The site on COP9 signalosome complex subunit 7a, here a sequence from Neoptera that may represent a single domain, poses an awkward chemical problem. It is a mostly helical surface where lysine, arginine, carboxylate and amide side chains are interspersed with a few leucines and tyrosines. A binder has to bury what nonpolar surface there is while compensating the polar groups that it strips of water.

The target sequence is: MTNMKDSATTTASSSSNPLEQFVLLAKSAKGAAAMELIRQVLSAPGVHVFGELLDMPNIKELENGPNINYYRTLKLFAYGTYRQYLENKDQLLELSIAEKKKLQHLTIVTLATKLKVRFL

The starting binder, a nanobody of 123 residues, is: QVQLQESGGGLVQAGGSLRLSCTASGRTKRINLMGWFRQAPGKEREFVATVELIVGTTDYADSVKGRFTISRDNAKNTVYLQMNSLKPEDTAVYYCAAALGSDGRRVSDFNYWGQGTQVTVSS

Folding the sequences together gives this model.
Amino acid sequence: MTNMKDSATTTASSSSNPLEQFVLLAKSAKGAAAMELIRQVLSAPGVHVFGELLDMPNIKELENGPNINYYRTLKLFAYGTYRQYLENKDQLLELSIAEKKKLQHLTIVTLATKLKVRFL
Amino acid sequence: QVQLQESGGGLVQAGGSLRLSCTASGRTKRINLMGWFRQAPGKEREFVATVELIVGTTDYADSVKGRFTISRDNAKNTVYLQMNSLKPEDTAVYYCAAALGSDGRRVSDFNYWGQGTQVTVSS
């Protein structure tokens, strides 16, 4: 019996963390499966926090292989900005229009938080 | 292969400033981390500062925090070390280093090294 089943049964109304299903899949996803999982999570609606997935061993392992662009792109969604995407395109996955819009949205929130704009 | 070329070293009076540059060339696609180490005569090479190359996370040795700033020009494959408030104990050969991993402070964490540039701080 997985912990995910117990949590979903016990707290259905509190709804699962949308990243949690990807984290659980990453426990067993290696190589091509890990790459596909990353592609899915970048475009997934409602998933805006990526740090836990980025820290998973199977995901981190991509940093050591020929598919480092997947790992770097996930790191960019977790902690980076759209400007950094533009500056490092050759080291990242090519993003769909939807993925670019998501990164631009994430960037706006990140910059607003960091700048703590209090004028007016 | 990756080649690292340092520049900007020299002689400076205590309290002064220098800016070091390091340009990476060759097969740089897999490099995730660049930074600086230094080695004074008779001492082991020690960590100074690093910057992660995609999202820009920085790390500094305690001895240089607040005085040194590492930065990157992504378009030029270049990292800089701005060294302010220099002290005679900062005198060393400064080495640019690059790593395949995204973090690390140990010499063994780094895969590529420059030839070094001398920084001499006179009192």

Numbering runs sequentially along each chain and follows no antibody scheme. All structures and binding changes here are computed predictions, and none has been measured. Each trial mutates the baseline, meaning the best design so far, and is judged against it.

All three binder loops touch the target in the starting model. In CDR1, the backbones of K29 and I31 hydrogen-bond to target R72, R30 bonds to the backbone of target G65, and N32 to target E63 and R72. In CDR2, E52 forms a salt bridge with target K75, while I54 and V55 supply nonpolar contact. In CDR3, S102 hydrogen-bonds to target E63 and K75.

The first trial models L53D, in CDR2, and it appears to impair binding. The leucine only grazes target N88, yet with aspartate the model cannot place the binder reliably. So marginal a contact does not explain the result, though a new charge next to binder E52 might disturb the loop.

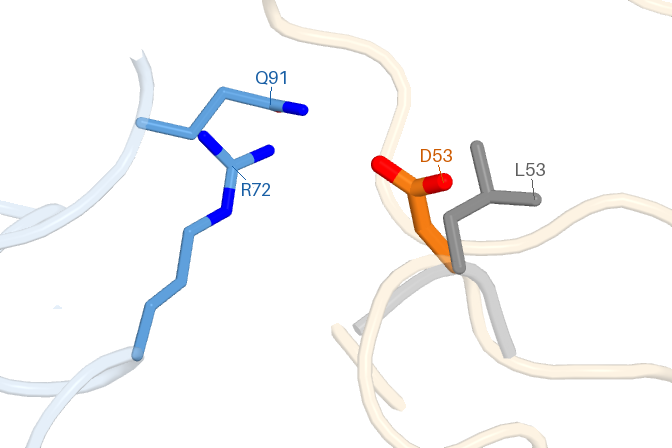
Binder mutation L53D near target R72 and Q91, with the old side chain in gray, the new one in orange and target residues in blue. The close-ups each come from a single predicted structure, whose polar contacts are dashed; the text counts only contacts that most of the models share.

Introducing R30N in CDR1 is predicted to lower binding sharply. The arginine hydrogen-bonds to the backbone of target G65, and the asparagine variant has no dependable docking geometry. A shorter, neutral side chain plausibly cannot span that distance.

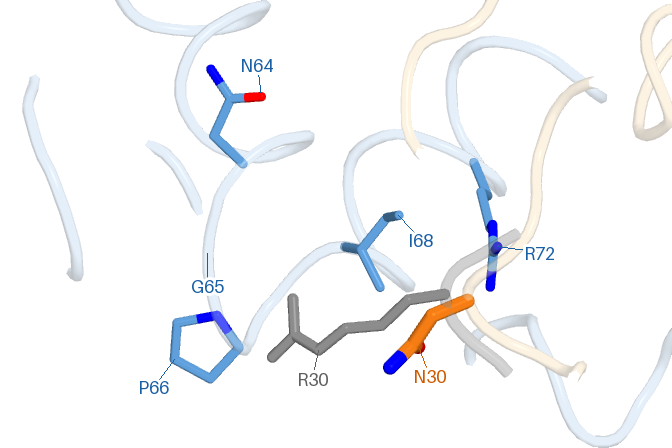
R30N, with the variant laid onto the earlier design's pose, beside target N64, G65, P66, I68 and R72.

Given I54L in CDR2, the model expects improved binding. Isoleucine lies against target R72, N88 and Q91, whereas leucine keeps R72 and N88 and exchanges Q91 for L76 and L92. Moving the branch one carbon outward seems to let the same volume reach more hydrophobic partners. Elsewhere, binder R30 gains contact with target I68, and binder I31 loses its backbone bond to target R72. I54L is carried forward.

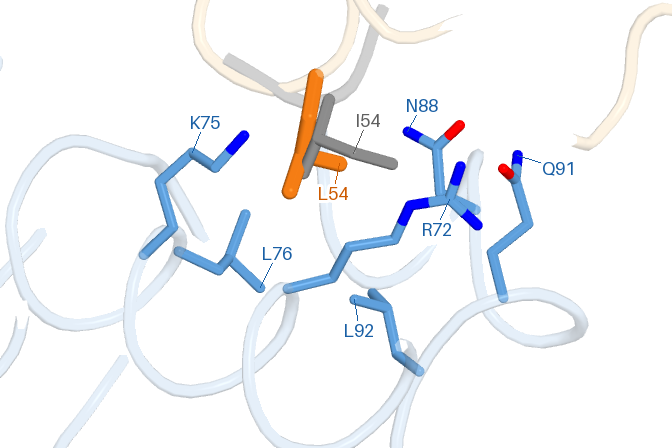
I54L among target R72, L76, N88, Q91 and L92.

The modelled complex bearing N32Y, in CDR1, is likely far looser than the baseline. Asparagine hydrogen-bonds to target R72, and with tyrosine no convincing arrangement of the two chains emerges. I suspect the ring is too large for the space beside that arginine.

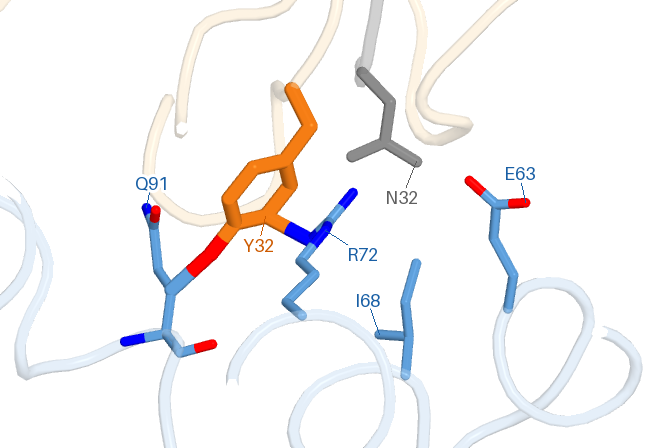
N32Y with target E63, I68, R72 and Q91.

Should the binder carry N32S, its predicted affinity rises. Serine keeps the hydrogen bond to target R72 with a smaller side chain. The backbone bond from binder I31 to target R72 returns, and binder D103 gains a salt bridge with target K60, although binder R30 lets go of target G65 and I68. The smaller residue may allow the loops to seat differently, at a net gain. N32S joins I54L in the baseline.

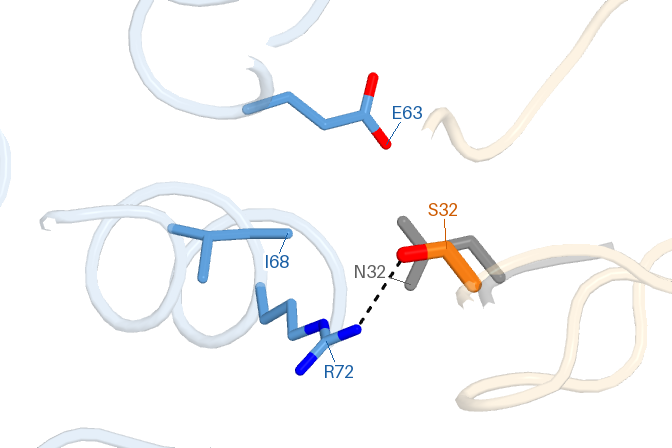
N32S beside target E63, I68 and R72.

With G101Y in CDR3, computed binding comes out about equal to the baseline. Glycine hardly meets target E63, while tyrosine rests against E63 and N64 and hydrogen-bonds to the latter. The cost of ordering a large side chain and desolvating polar neighbours may cancel those gains, and the mutation is not kept.

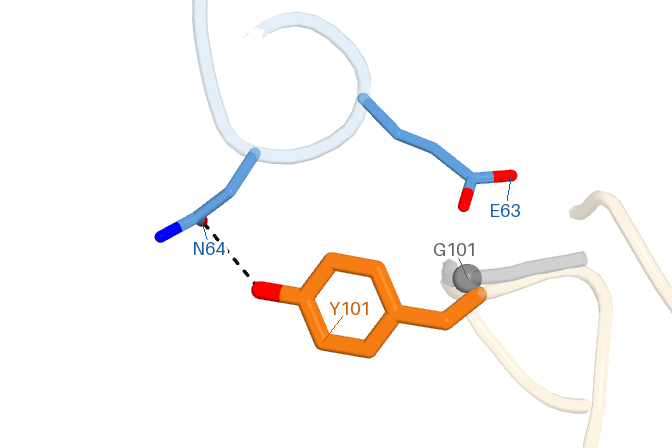
G101Y with target E63 and N64.

The next trial models G101T, which appears to enhance binding. Threonine turns the glancing approach to target E63 into proper packing, with no other change in contacts. A compact, beta-branched residue may fill the gap cheaply and also restrain a loop that glycine leaves flexible. The baseline becomes N32S+I54L+G101T.

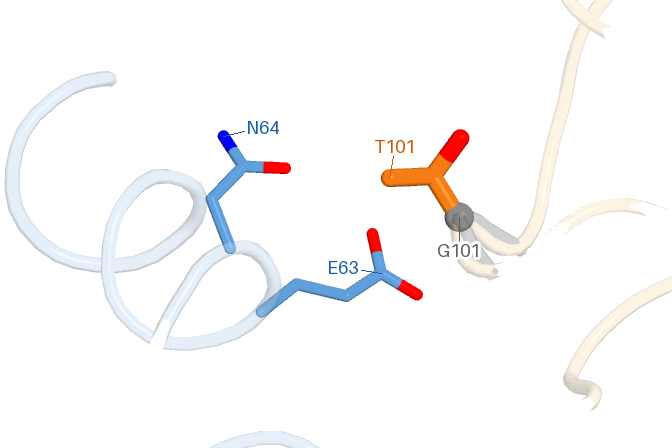
G101T with target E63 and N64.

Introducing D103H in CDR3 is expected to lower binding. The aspartate pairs with target K60, whereas histidine finds no lasting partner. A mostly neutral imidazole is a poor substitute for a carboxylate opposite lysine, so the lost salt bridge is the likely cause.

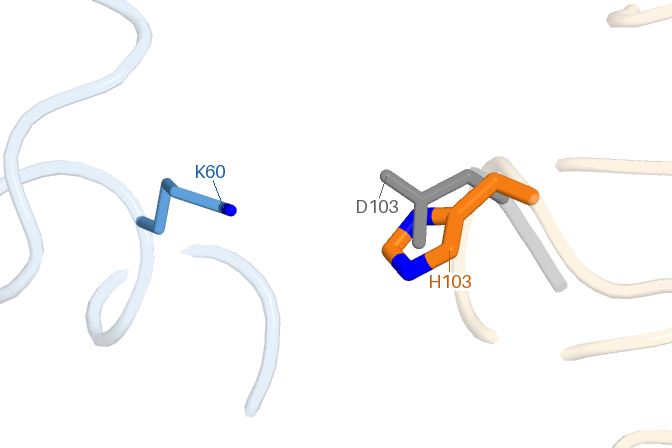
D103H and target K60.

Given V55L in CDR2, the model expects diminished binding. Valine nestles against target K75, L76, Y79 and G80. Leucine retains K75 and Y79 and makes a backbone hydrogen bond to target Q84, but it leaves target L76 and G80, and binder E52 no longer lies against target K75. This suggests a shallow recess that a longer side chain rides out of.

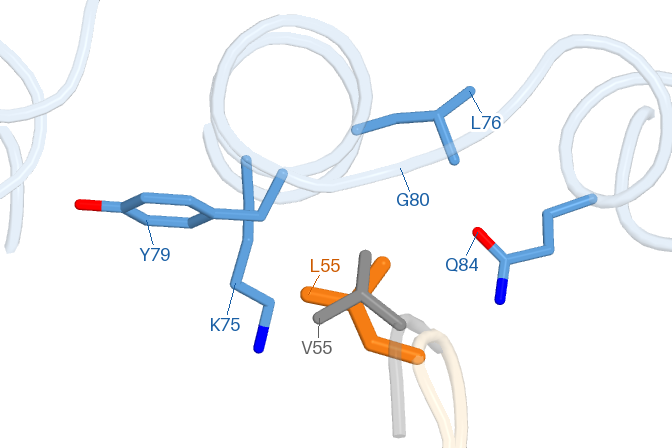
V55L among target K75, L76, Y79, G80 and Q84.

The complex bearing L54I is predicted to be looser than the baseline. Restoring isoleucine gives up target L76 and L92 for Q91, and it removes the backbone hydrogen bond that binder L54 makes to target Q84 in this baseline. The preference for leucine thus survives the changes in the other loops, and since the two residues are isomers, it points to shape.

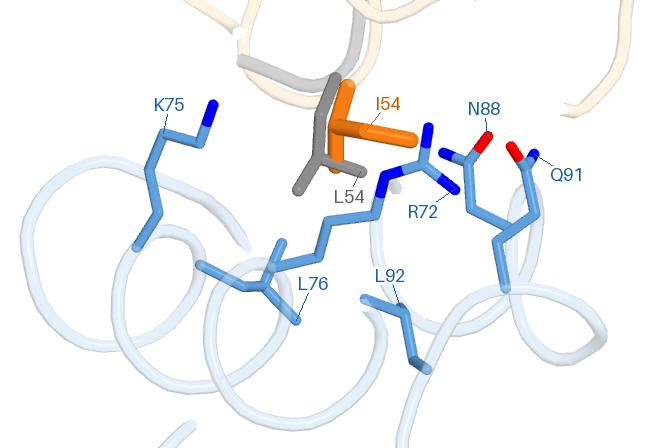
L54I among target R72, L76, N88, Q91 and L92.

Should the binder carry V55F, its computed affinity falls steeply. The valine's fit against target K75, L76, Y79 and G80 gives way to a complex too uncertain to read contacts from. Taken with the leucine result, the penalty grows with side-chain size, as one would expect where room is limited.

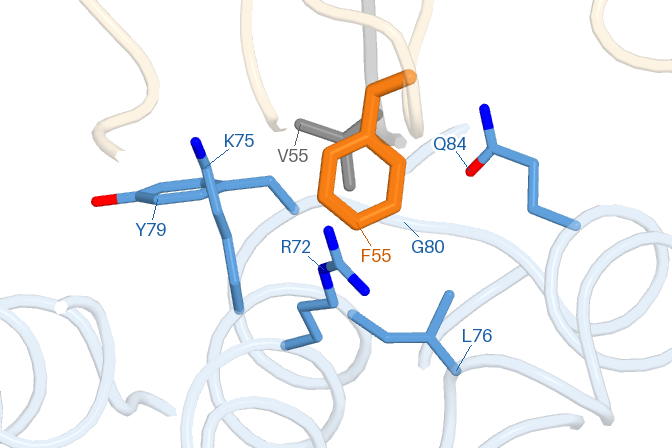
V55F with target R72, K75, L76, Y79, G80 and Q84.

With L54Y, modelled binding comes out far weaker than the baseline. Tyrosine hydrogen-bonds to target R72 and Q91, lies against both and N88, and keeps the backbone bond to target Q84. Binder K29 also gains contact with target Q91. However, the packing on target L76 and L92 is gone, as is the salt bridge from binder E52 to target K75. The new polar contacts apparently cannot repay those losses.

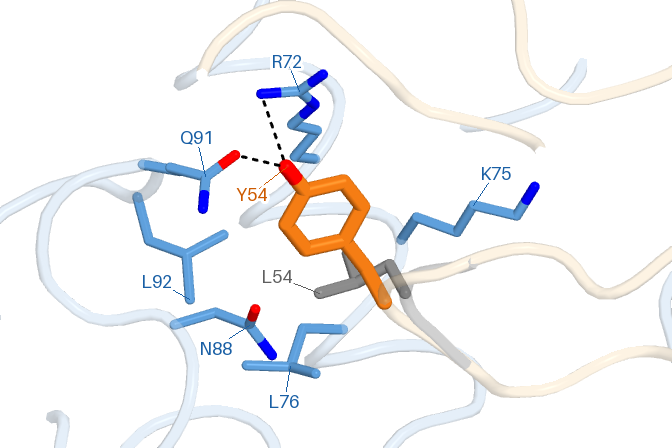
L54Y among target R72, K75, L76, N88, Q91 and L92.

Modelled next is L54W, and it appears to impair binding severely. Where leucine fits among target R72, L76, N88 and L92, tryptophan leaves the binder without a well-defined placement. The indole is probably too bulky, which argues that hydrophobicity helps here only in a suitable size and shape.

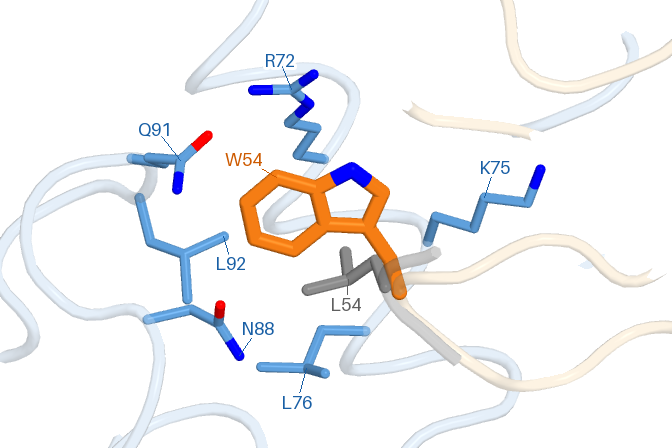
L54W among target R72, K75, L76, N88, Q91 and L92.

Introducing S32H is predicted to lower binding greatly. Histidine hydrogen-bonds to target R72 as serine does, and also presses against it, but the backbone of binder K29 loses its bond to that arginine. The ring may push the arginine and the loop out of register. That reading fits the series at this position, where serine does better than asparagine and both rings do badly.

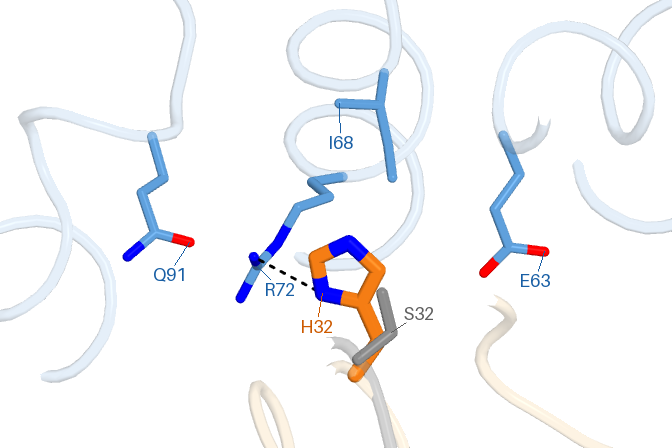
S32H beside target E63, I68, R72 and Q91.

Given I31Q in CDR1, the model expects essentially unaltered binding. Either residue only brushes target R72, and a new contact between binder K29 and target Q91 brings no evident benefit. Position 31 seems to contribute mainly through its backbone, and the baseline keeps isoleucine.

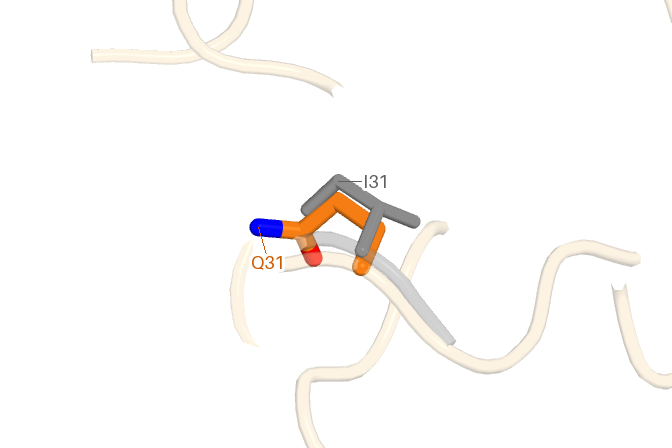
I31Q, with no target residue close enough to be drawn.

The modelled complex bearing I31Y is likely looser than the baseline. Tyrosine, like isoleucine, scarcely reaches target R72, and binder K29 again picks up target Q91. These are the same changes seen with glutamine, so the contacts do not explain the drop.

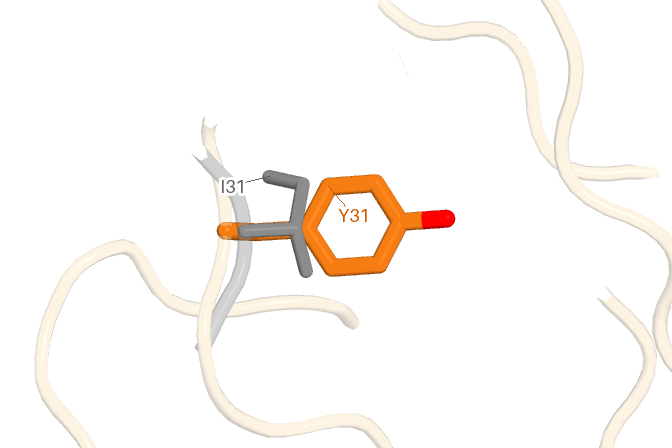
I31Y, with no target residue near enough to be shown.

Should the binder carry S102N in CDR3, its predicted affinity falls a long way. Asparagine reproduces the serine's hydrogen bonds to target E63 and K75, including the backbone bond to E63. The losses are in its surroundings: binder E52 stops packing against target K75, binder T101 comes off target E63, and binder D103 loses its salt bridge with target K60. Making the same bonds with a longer side chain probably holds this part of the binder farther from the surface.

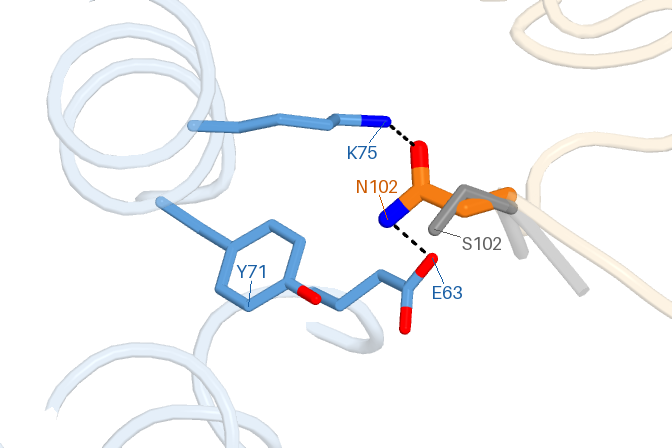
S102N with target E63, Y71 and K75.

The best design overall is N32S+I54L+G101T, which is predicted to bind far better than the starting nanobody and has a confidently modelled interface.

Its sequence is: QVQLQESGGGLVQAGGSLRLSCTASGRTKRISLMGWFRQAPGKEREFVATVELLVGTTDYADSVKGRFTISRDNAKNTVYLQMNSLKPEDTAVYYCAAALTSDGRRVSDFNYWGQGTQVTVSS

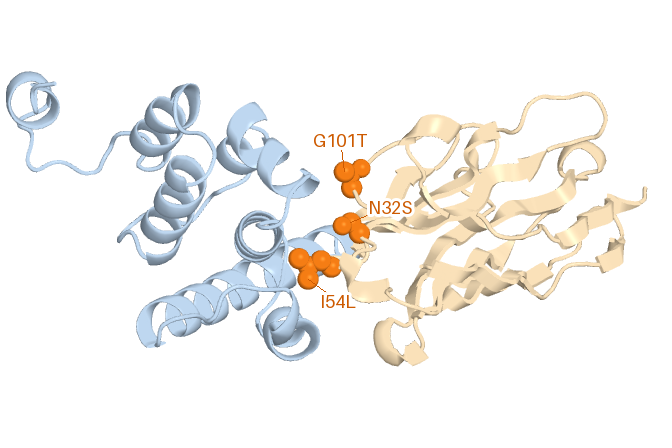
The whole final complex, with the target in pale blue, the binder in pale orange and the side chains changed by N32S+I54L+G101T as orange spheres.

What the predictions favor against this target is a compact aliphatic centre surrounded by short polar contacts and complementary charges. The centre belongs to CDR2, with leucine at binder position 54 reaching target L76 and L92, and valine at 55 fitting against target K75, L76, Y79 and G80. Serine is the preferred hydrogen-bonding residue among those tried at binder position 32, facing target R72, and at 102, facing target E63 and K75. Threonine at binder position 101 adds packing against target E63. In the final model, binder E52 and D103 pair with target K75 and K60 respectively, while binder K29 pairs with target D90 and holds target R72 through its backbone. Of these charged binder residues, only D103 is tested by mutation.

The predictions disfavor aromatic rings at binder positions 32, 54 and 55, even modest lengthening at 55 or 102, and giving up the carboxylate at 103. They also count against tyrosine at 31 and, in the starting design, aspartate at 53 and asparagine at 30. A side chain that keeps or adds hydrogen bonds can still lower predicted binding, so judge each mutation by what happens to the neighbouring contacts as well as its own.